# Redesigning a nanobody against a hemerythrin-like protein

The target was a hemerythrin-like domain-containing protein from Desulfuromonadaceae.

Target sequence: MSLMYWTPEIAVGVERIDNEHKAMIERVNRLVVAIEEGREEEEIRSLFIFLRDYTQNHFAAEEELMSSIRYPEMDSHIAEHREFRANLDRFEKEIGTEEMTIELRGRFDELIINWLFDHICQRDRALGKFLGA

Starting nanobody, numbered sequentially: QVQLVETGGGLVQAGGSLRLSCAASGNISSFDGLGWFRQAPGKQRELVAAISNDGSTNYADSVKGRFTISRDNTKGSVYLQMNSLKPEDTAVYYCAAYTLYGGILFIEYWGRGTQVTVSS

Every structure and binding effect described here was computed, and none was measured.

## Step 1: G to Q at position 102, L to Y at 105, I to V at 107

This variant was predicted to bind far more weakly than the starting design, the initial reference. Originally, L105 and I107 in the binder's CDR3 loop paired backbones with target Y5 and L3, respectively, and both packed against Y5. The variant had no reliable pose, leaving the cause unclear.

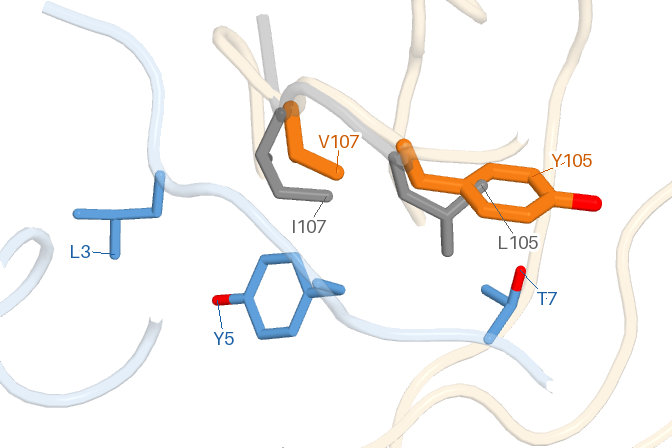
L to Y at position 105 and I to V at 107 (old gray, new orange), with target L3, Y5 and T7 (blue). Each close-up shows one of several predicted models, with close polar atoms joined by dashes; the discussion ignores those that don't recur across predictions.

## Step 2: G to W at position 102, L to F at 105, I to S at 107

These replacements appeared to leave predicted affinity far lower. Tryptophan added bulk where glycine had grazed target I10, C121 and R125, while serine removed hydrophobic surface. Without a trustworthy pose, no single change could be blamed.

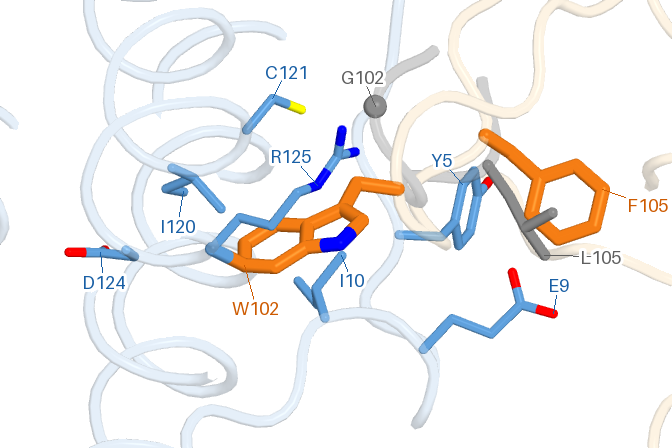
G to W at position 102 and L to F at 105, with target residues including Y5, I10, C121 and R125.

## Step 3: G to R at position 103, I to F at 107

With this pair, modelled binding came out far weaker than the reference's. The backbone of binder G103 had hydrogen-bonded to target T7. Arginine may have fitted poorly there, but no dependable complex emerged to show it.

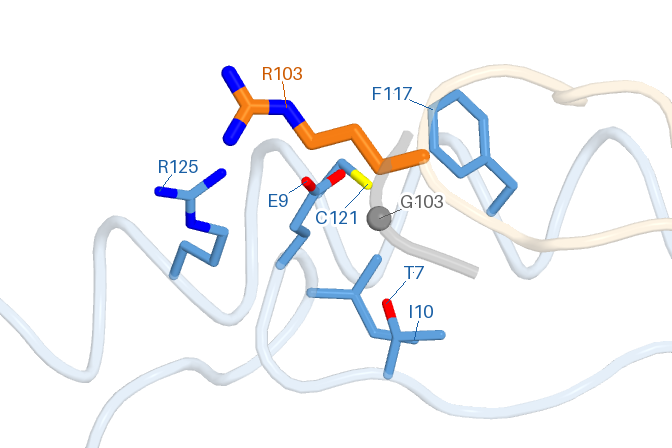
G to R at position 103, with target residues including T7, E9 and I10.

## Step 4: N to L at position 58, F to I at 106

Predicted binding after these replacements was stronger, and both entered the reference. In CDR2, N58 had only brushed target T7 and P8, whereas leucine packed against both, plausibly suiting their methyl group and nonpolar ring. Binder I106 made less contact with target M4 than phenylalanine had, and binder Y101 gained a hydrogen bond to target D118. Neither replacement was tested alone.

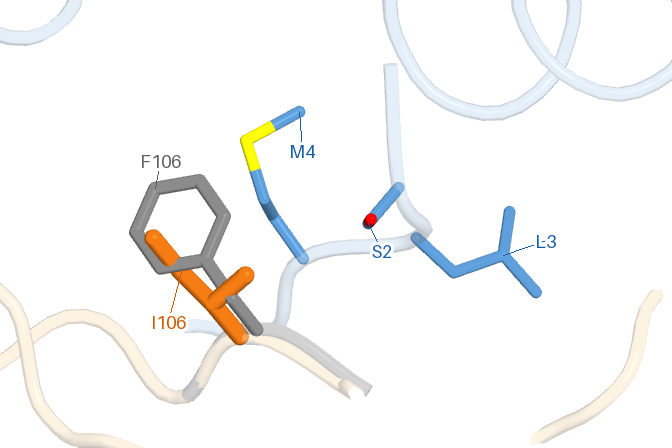
F to I at position 106, with target S2, L3 and M4.

## Step 5: G to K at position 102, I to N at 104

Built into the reference, these replacements greatly loosened predicted binding and left no credible pose. Binder G102 had made a backbone hydrogen bond to target R125, and binder I104 had nestled among target M4, I10, F117 and C121. Polar asparagine probably suited that greasy patch poorly, though lysine may also have mattered.

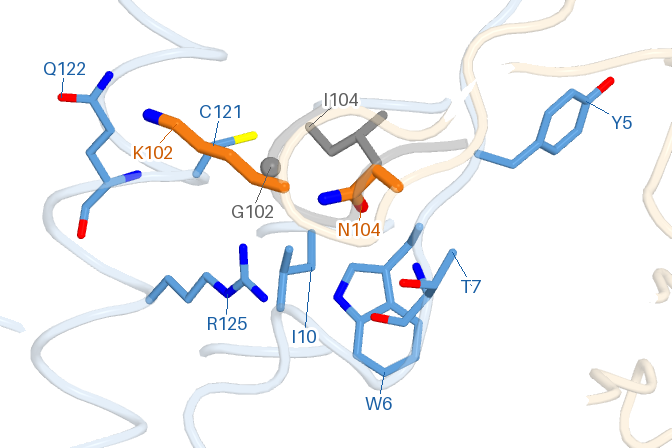
I to N at position 104 and G to K at 102, overlaid on the earlier pose, with target residues including I10, C121 and R125.

## Step 6: I to P at position 107

This binder was predicted to bind more strongly and became the reference. Proline kept the packing on target Y5 but lost the hydrogen bonds to target S2 and L3, while binder I106 settled against target M4. Its ring may have stiffened the loop enough to compensate.

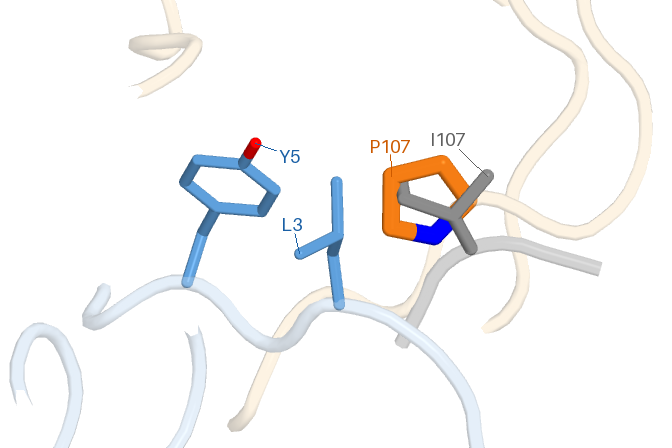
I to P at position 107, with target L3 and Y5.

## Step 7: G to A at position 102, P to A at 107

The two alanines seemed to leave computed affinity about where it was, and were not kept. Binder A102 touched target C121, and A107, with the backbone NH that proline lacks, bonded to target L3. Lost packing on target T7 and M4 may have offset the gains.

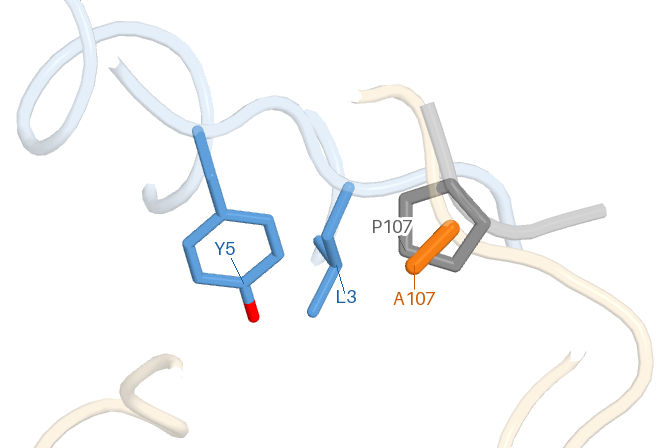
P to A at position 107, with target L3 and Y5.

## Step 8: L to K at position 105

With lysine here, predicted binding came out far weaker, and the binder could not be placed reliably. Leucine had rested against target Y5 and T7, a surface that presumably offered a charged side chain little in return for shedding water.

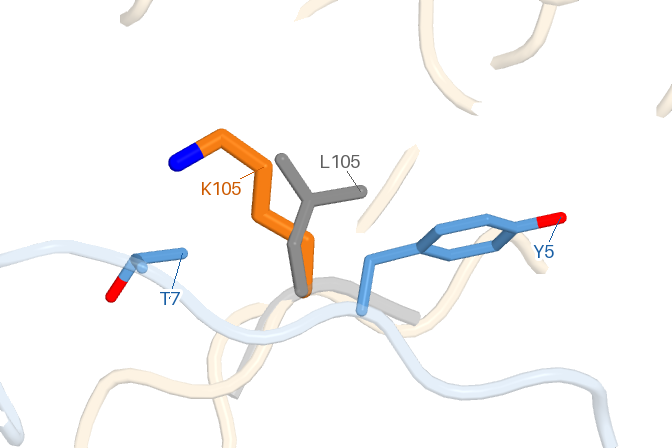
L to K at position 105, with target Y5 and T7.

## Step 9: T to L at position 99, I to F at 106, P to V at 107

Modelled binding after these replacements was weaker. Binder F106 reached target S2, M4 and F117, V107 paired with target L3, and position 99 still made no lasting contact. Binder W110 replaced L47 against target Y5. The contacts did not readily explain the decline.

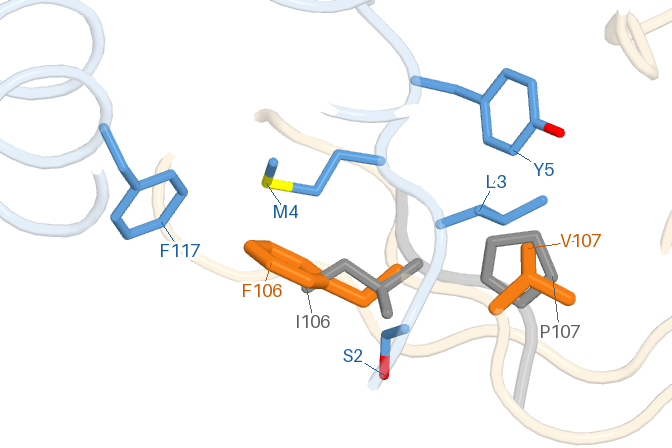
I to F at position 106 and P to V at 107, with target S2, L3, M4, Y5 and F117.

## Step 10: G to S at position 102

Introduced into the reference, serine roughly preserved predicted binding and was not adopted. It retained the backbone bond to target R125 and added packing on target C121, suggesting room for a side chain but little reward.

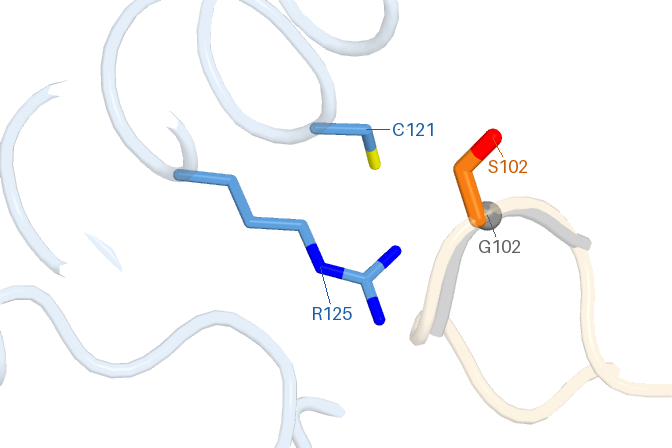
G to S at position 102, with target C121 and R125.

## Step 11: L to I at position 58, G to Q at 102, P to D at 107

This binder was predicted to bind about as strongly as the reference, which stayed. Its D107 hydrogen-bonded to target S2, L3 and Y5, and its Q102 to target Q122, while its I58 lost target P8. Such polar bonds may merely have replaced bonds to water.

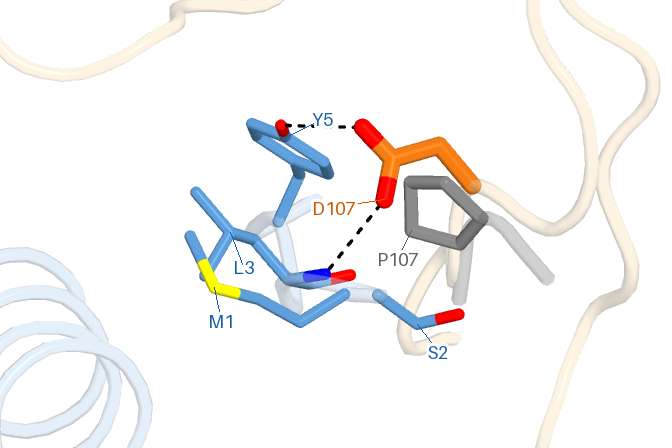
P to D at position 107, with target M1, S2, L3 and Y5.

## Step 12: G to W at position 103, L to E at 105

This pair appeared to leave computed affinity much lower. Both positions lost their backbone bonds, to target T7 and Y5. Tryptophan instead lay against target M4 and F117, and glutamate against target S2, suggesting a displaced loop.

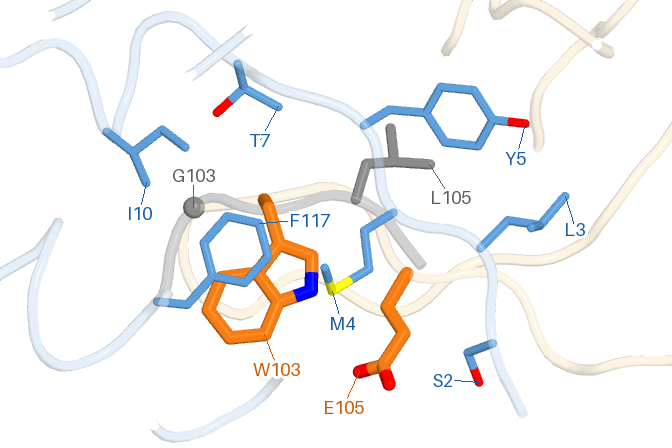
G to W at position 103 and L to E at 105, with the old binder overlaid on the new pose and target residues including S2, M4 and F117.

## Step 13: G to V at position 102, G to N at 103, I to V at 106

With these replacements, predicted binding came out far weaker. Binder V102 and N103 gained contact with target C121 and E9, respectively, but V106 only skimmed target M4 and L105 lost target T7. Filling both glycine positions may have strained the loop.

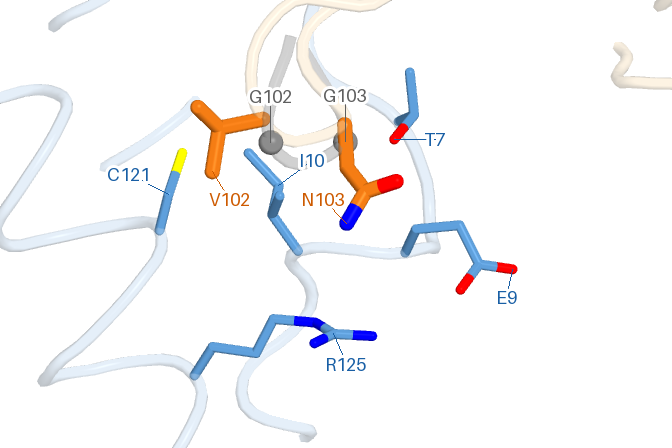
G to N at position 103 and G to V at 102, with target T7, E9, I10, C121 and R125.

## Step 14: L to I at position 58, Y to Q at 101, E to R at 108

Computed binding after these replacements was stronger, and all three joined the reference. Like leucine, binder I58 packed against target T7 and P8. Binder Q101 only grazed target C121, much as tyrosine had, and R108 newly brushed target S2. These small differences did not explain the gain.

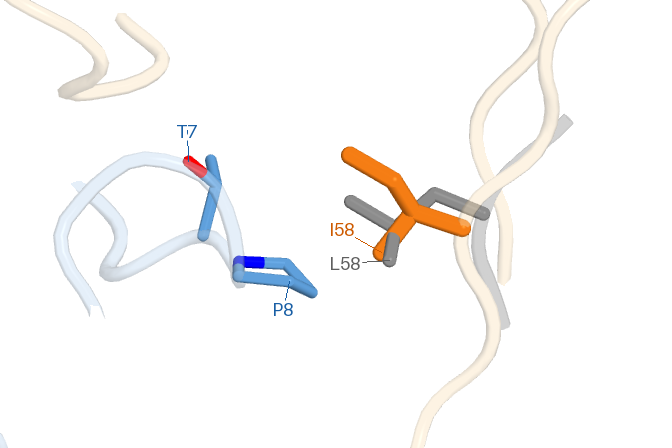
L to I at position 58, with target T7 and P8.

## Step 15: L to F at position 100, G to A at 102, L to N at 105

Engineered into the reference, this trio sharply loosened predicted binding and gave no convincing pose. Binder L100 and G102 had scarcely met the target, so losing leucine's packing on target Y5 and T7 seemed the likeliest cause.

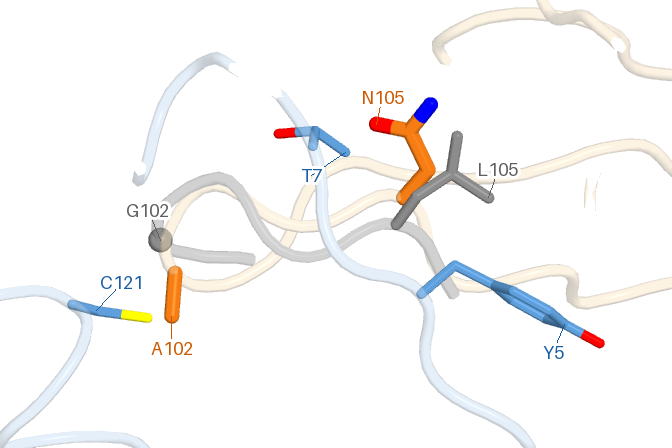
L to N at position 105 and G to A at 102, overlaid on the earlier pose, with target Y5, T7 and C121.

## Step 16: L to T at position 105

This binder was predicted to bind far more weakly than the reference. Threonine kept the backbone bond to target Y5 but lost the packing on Y5 and T7. Backbone pairing was apparently insufficient without leucine's longer, nonpolar side chain.

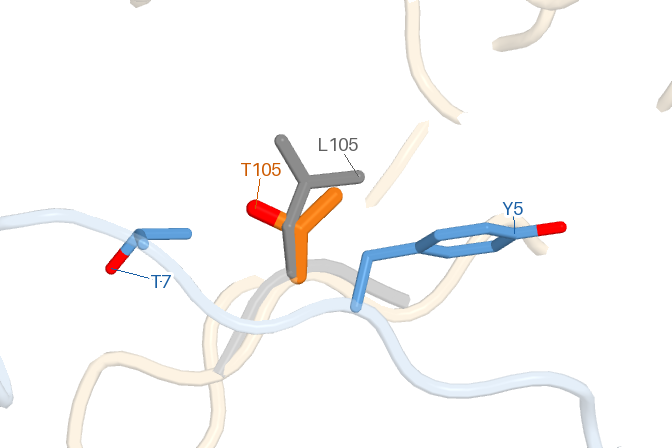
L to T at position 105, with target Y5 and T7.

## Step 17: G to P at position 103, I to M at 106

These replacements seemed to leave modelled affinity far lower. Proline kept the bond to target T7 and added contact with E9, I10, C121 and R125, while methionine met target M4. However, binder L105 lost target T7, hinting that the extra contacts came with a distorted loop.

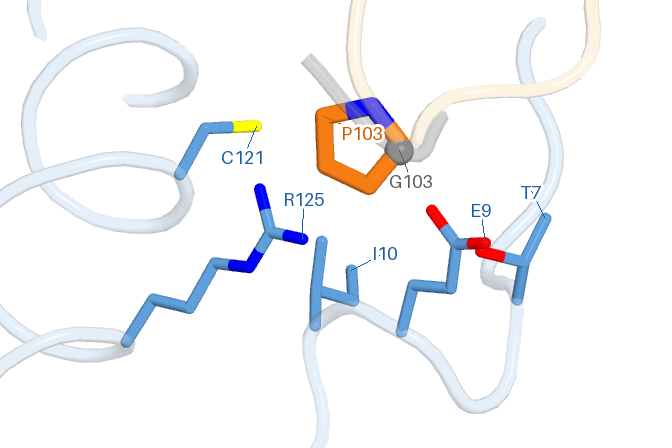
G to P at position 103, with target T7, E9, I10, C121 and R125.

## Step 18: I to L at position 58, L to M at 105, P to F at 107

With these changes, predicted binding came out far weaker. Binder M105 kept leucine's contacts, but F107 traded packing on target Y5 for a backbone bond to L3. Binder L58 left target T7 and P8, and binder R45 lost its bond to target Y5. Since L58 had packed well before, the whole binder may have shifted.

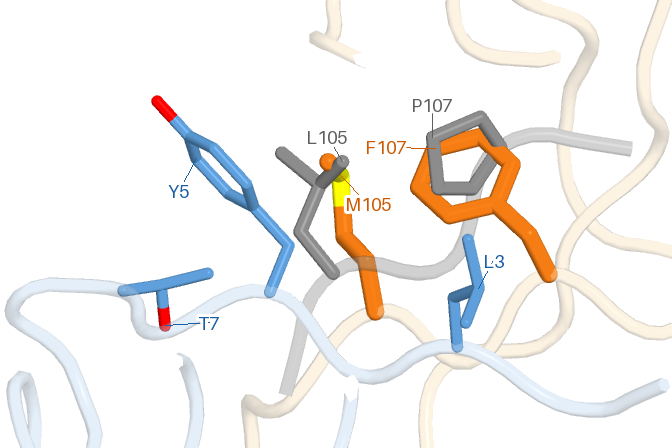
L to M at position 105 and P to F at 107, with target L3, Y5 and T7.

## The final design

The best design came from step 14 and was predicted to bind far more strongly than the start. It carried N to I at position 58, Y to Q at 101, F to I at 106, I to P at 107 and E to R at 108.

Final sequence: QVQLVETGGGLVQAGGSLRLSCAASGNISSFDGLGWFRQAPGKQRELVAAISNDGSTIYADSVKGRFTISRDNTKGSVYLQMNSLKPEDTAVYYCAAYTLQGGILIPRYWGRGTQVTVSS

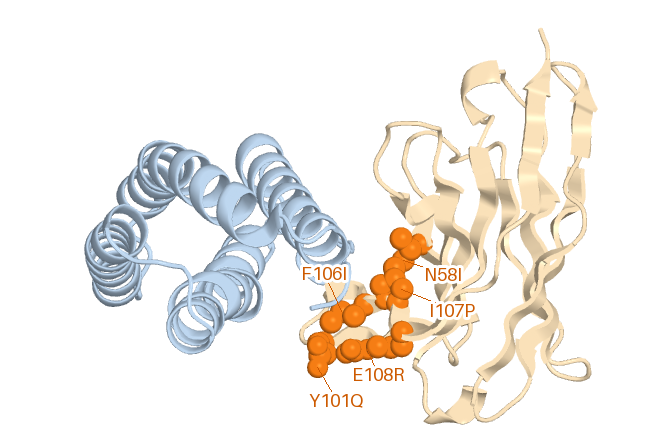
The final complex, with the target pale blue, the binder pale orange and side chains changed from the start as orange spheres.

## What this target wants

The predictions favored a CDR3 lying along the target's N-terminal loop. Binder positions 103 to 105 formed the core: glycine bonding to target T7, hydrophobic isoleucine against target M4, F117 and C121, and leucine both pairing with and packing on target Y5. Binder framework residues F37, R45 and L47 also held that tyrosine.

Around this core, the predictions favored proline at binder position 107 and a branched nonpolar residue at 58, while 102 tolerated serine and, in some combinations, alanine or glutamine. They argued against making 104 or 105 polar and against chasing extra contacts at the core's expense: every variant that replaced G103, I104 or L105, alone or with other changes, had far weaker predicted binding.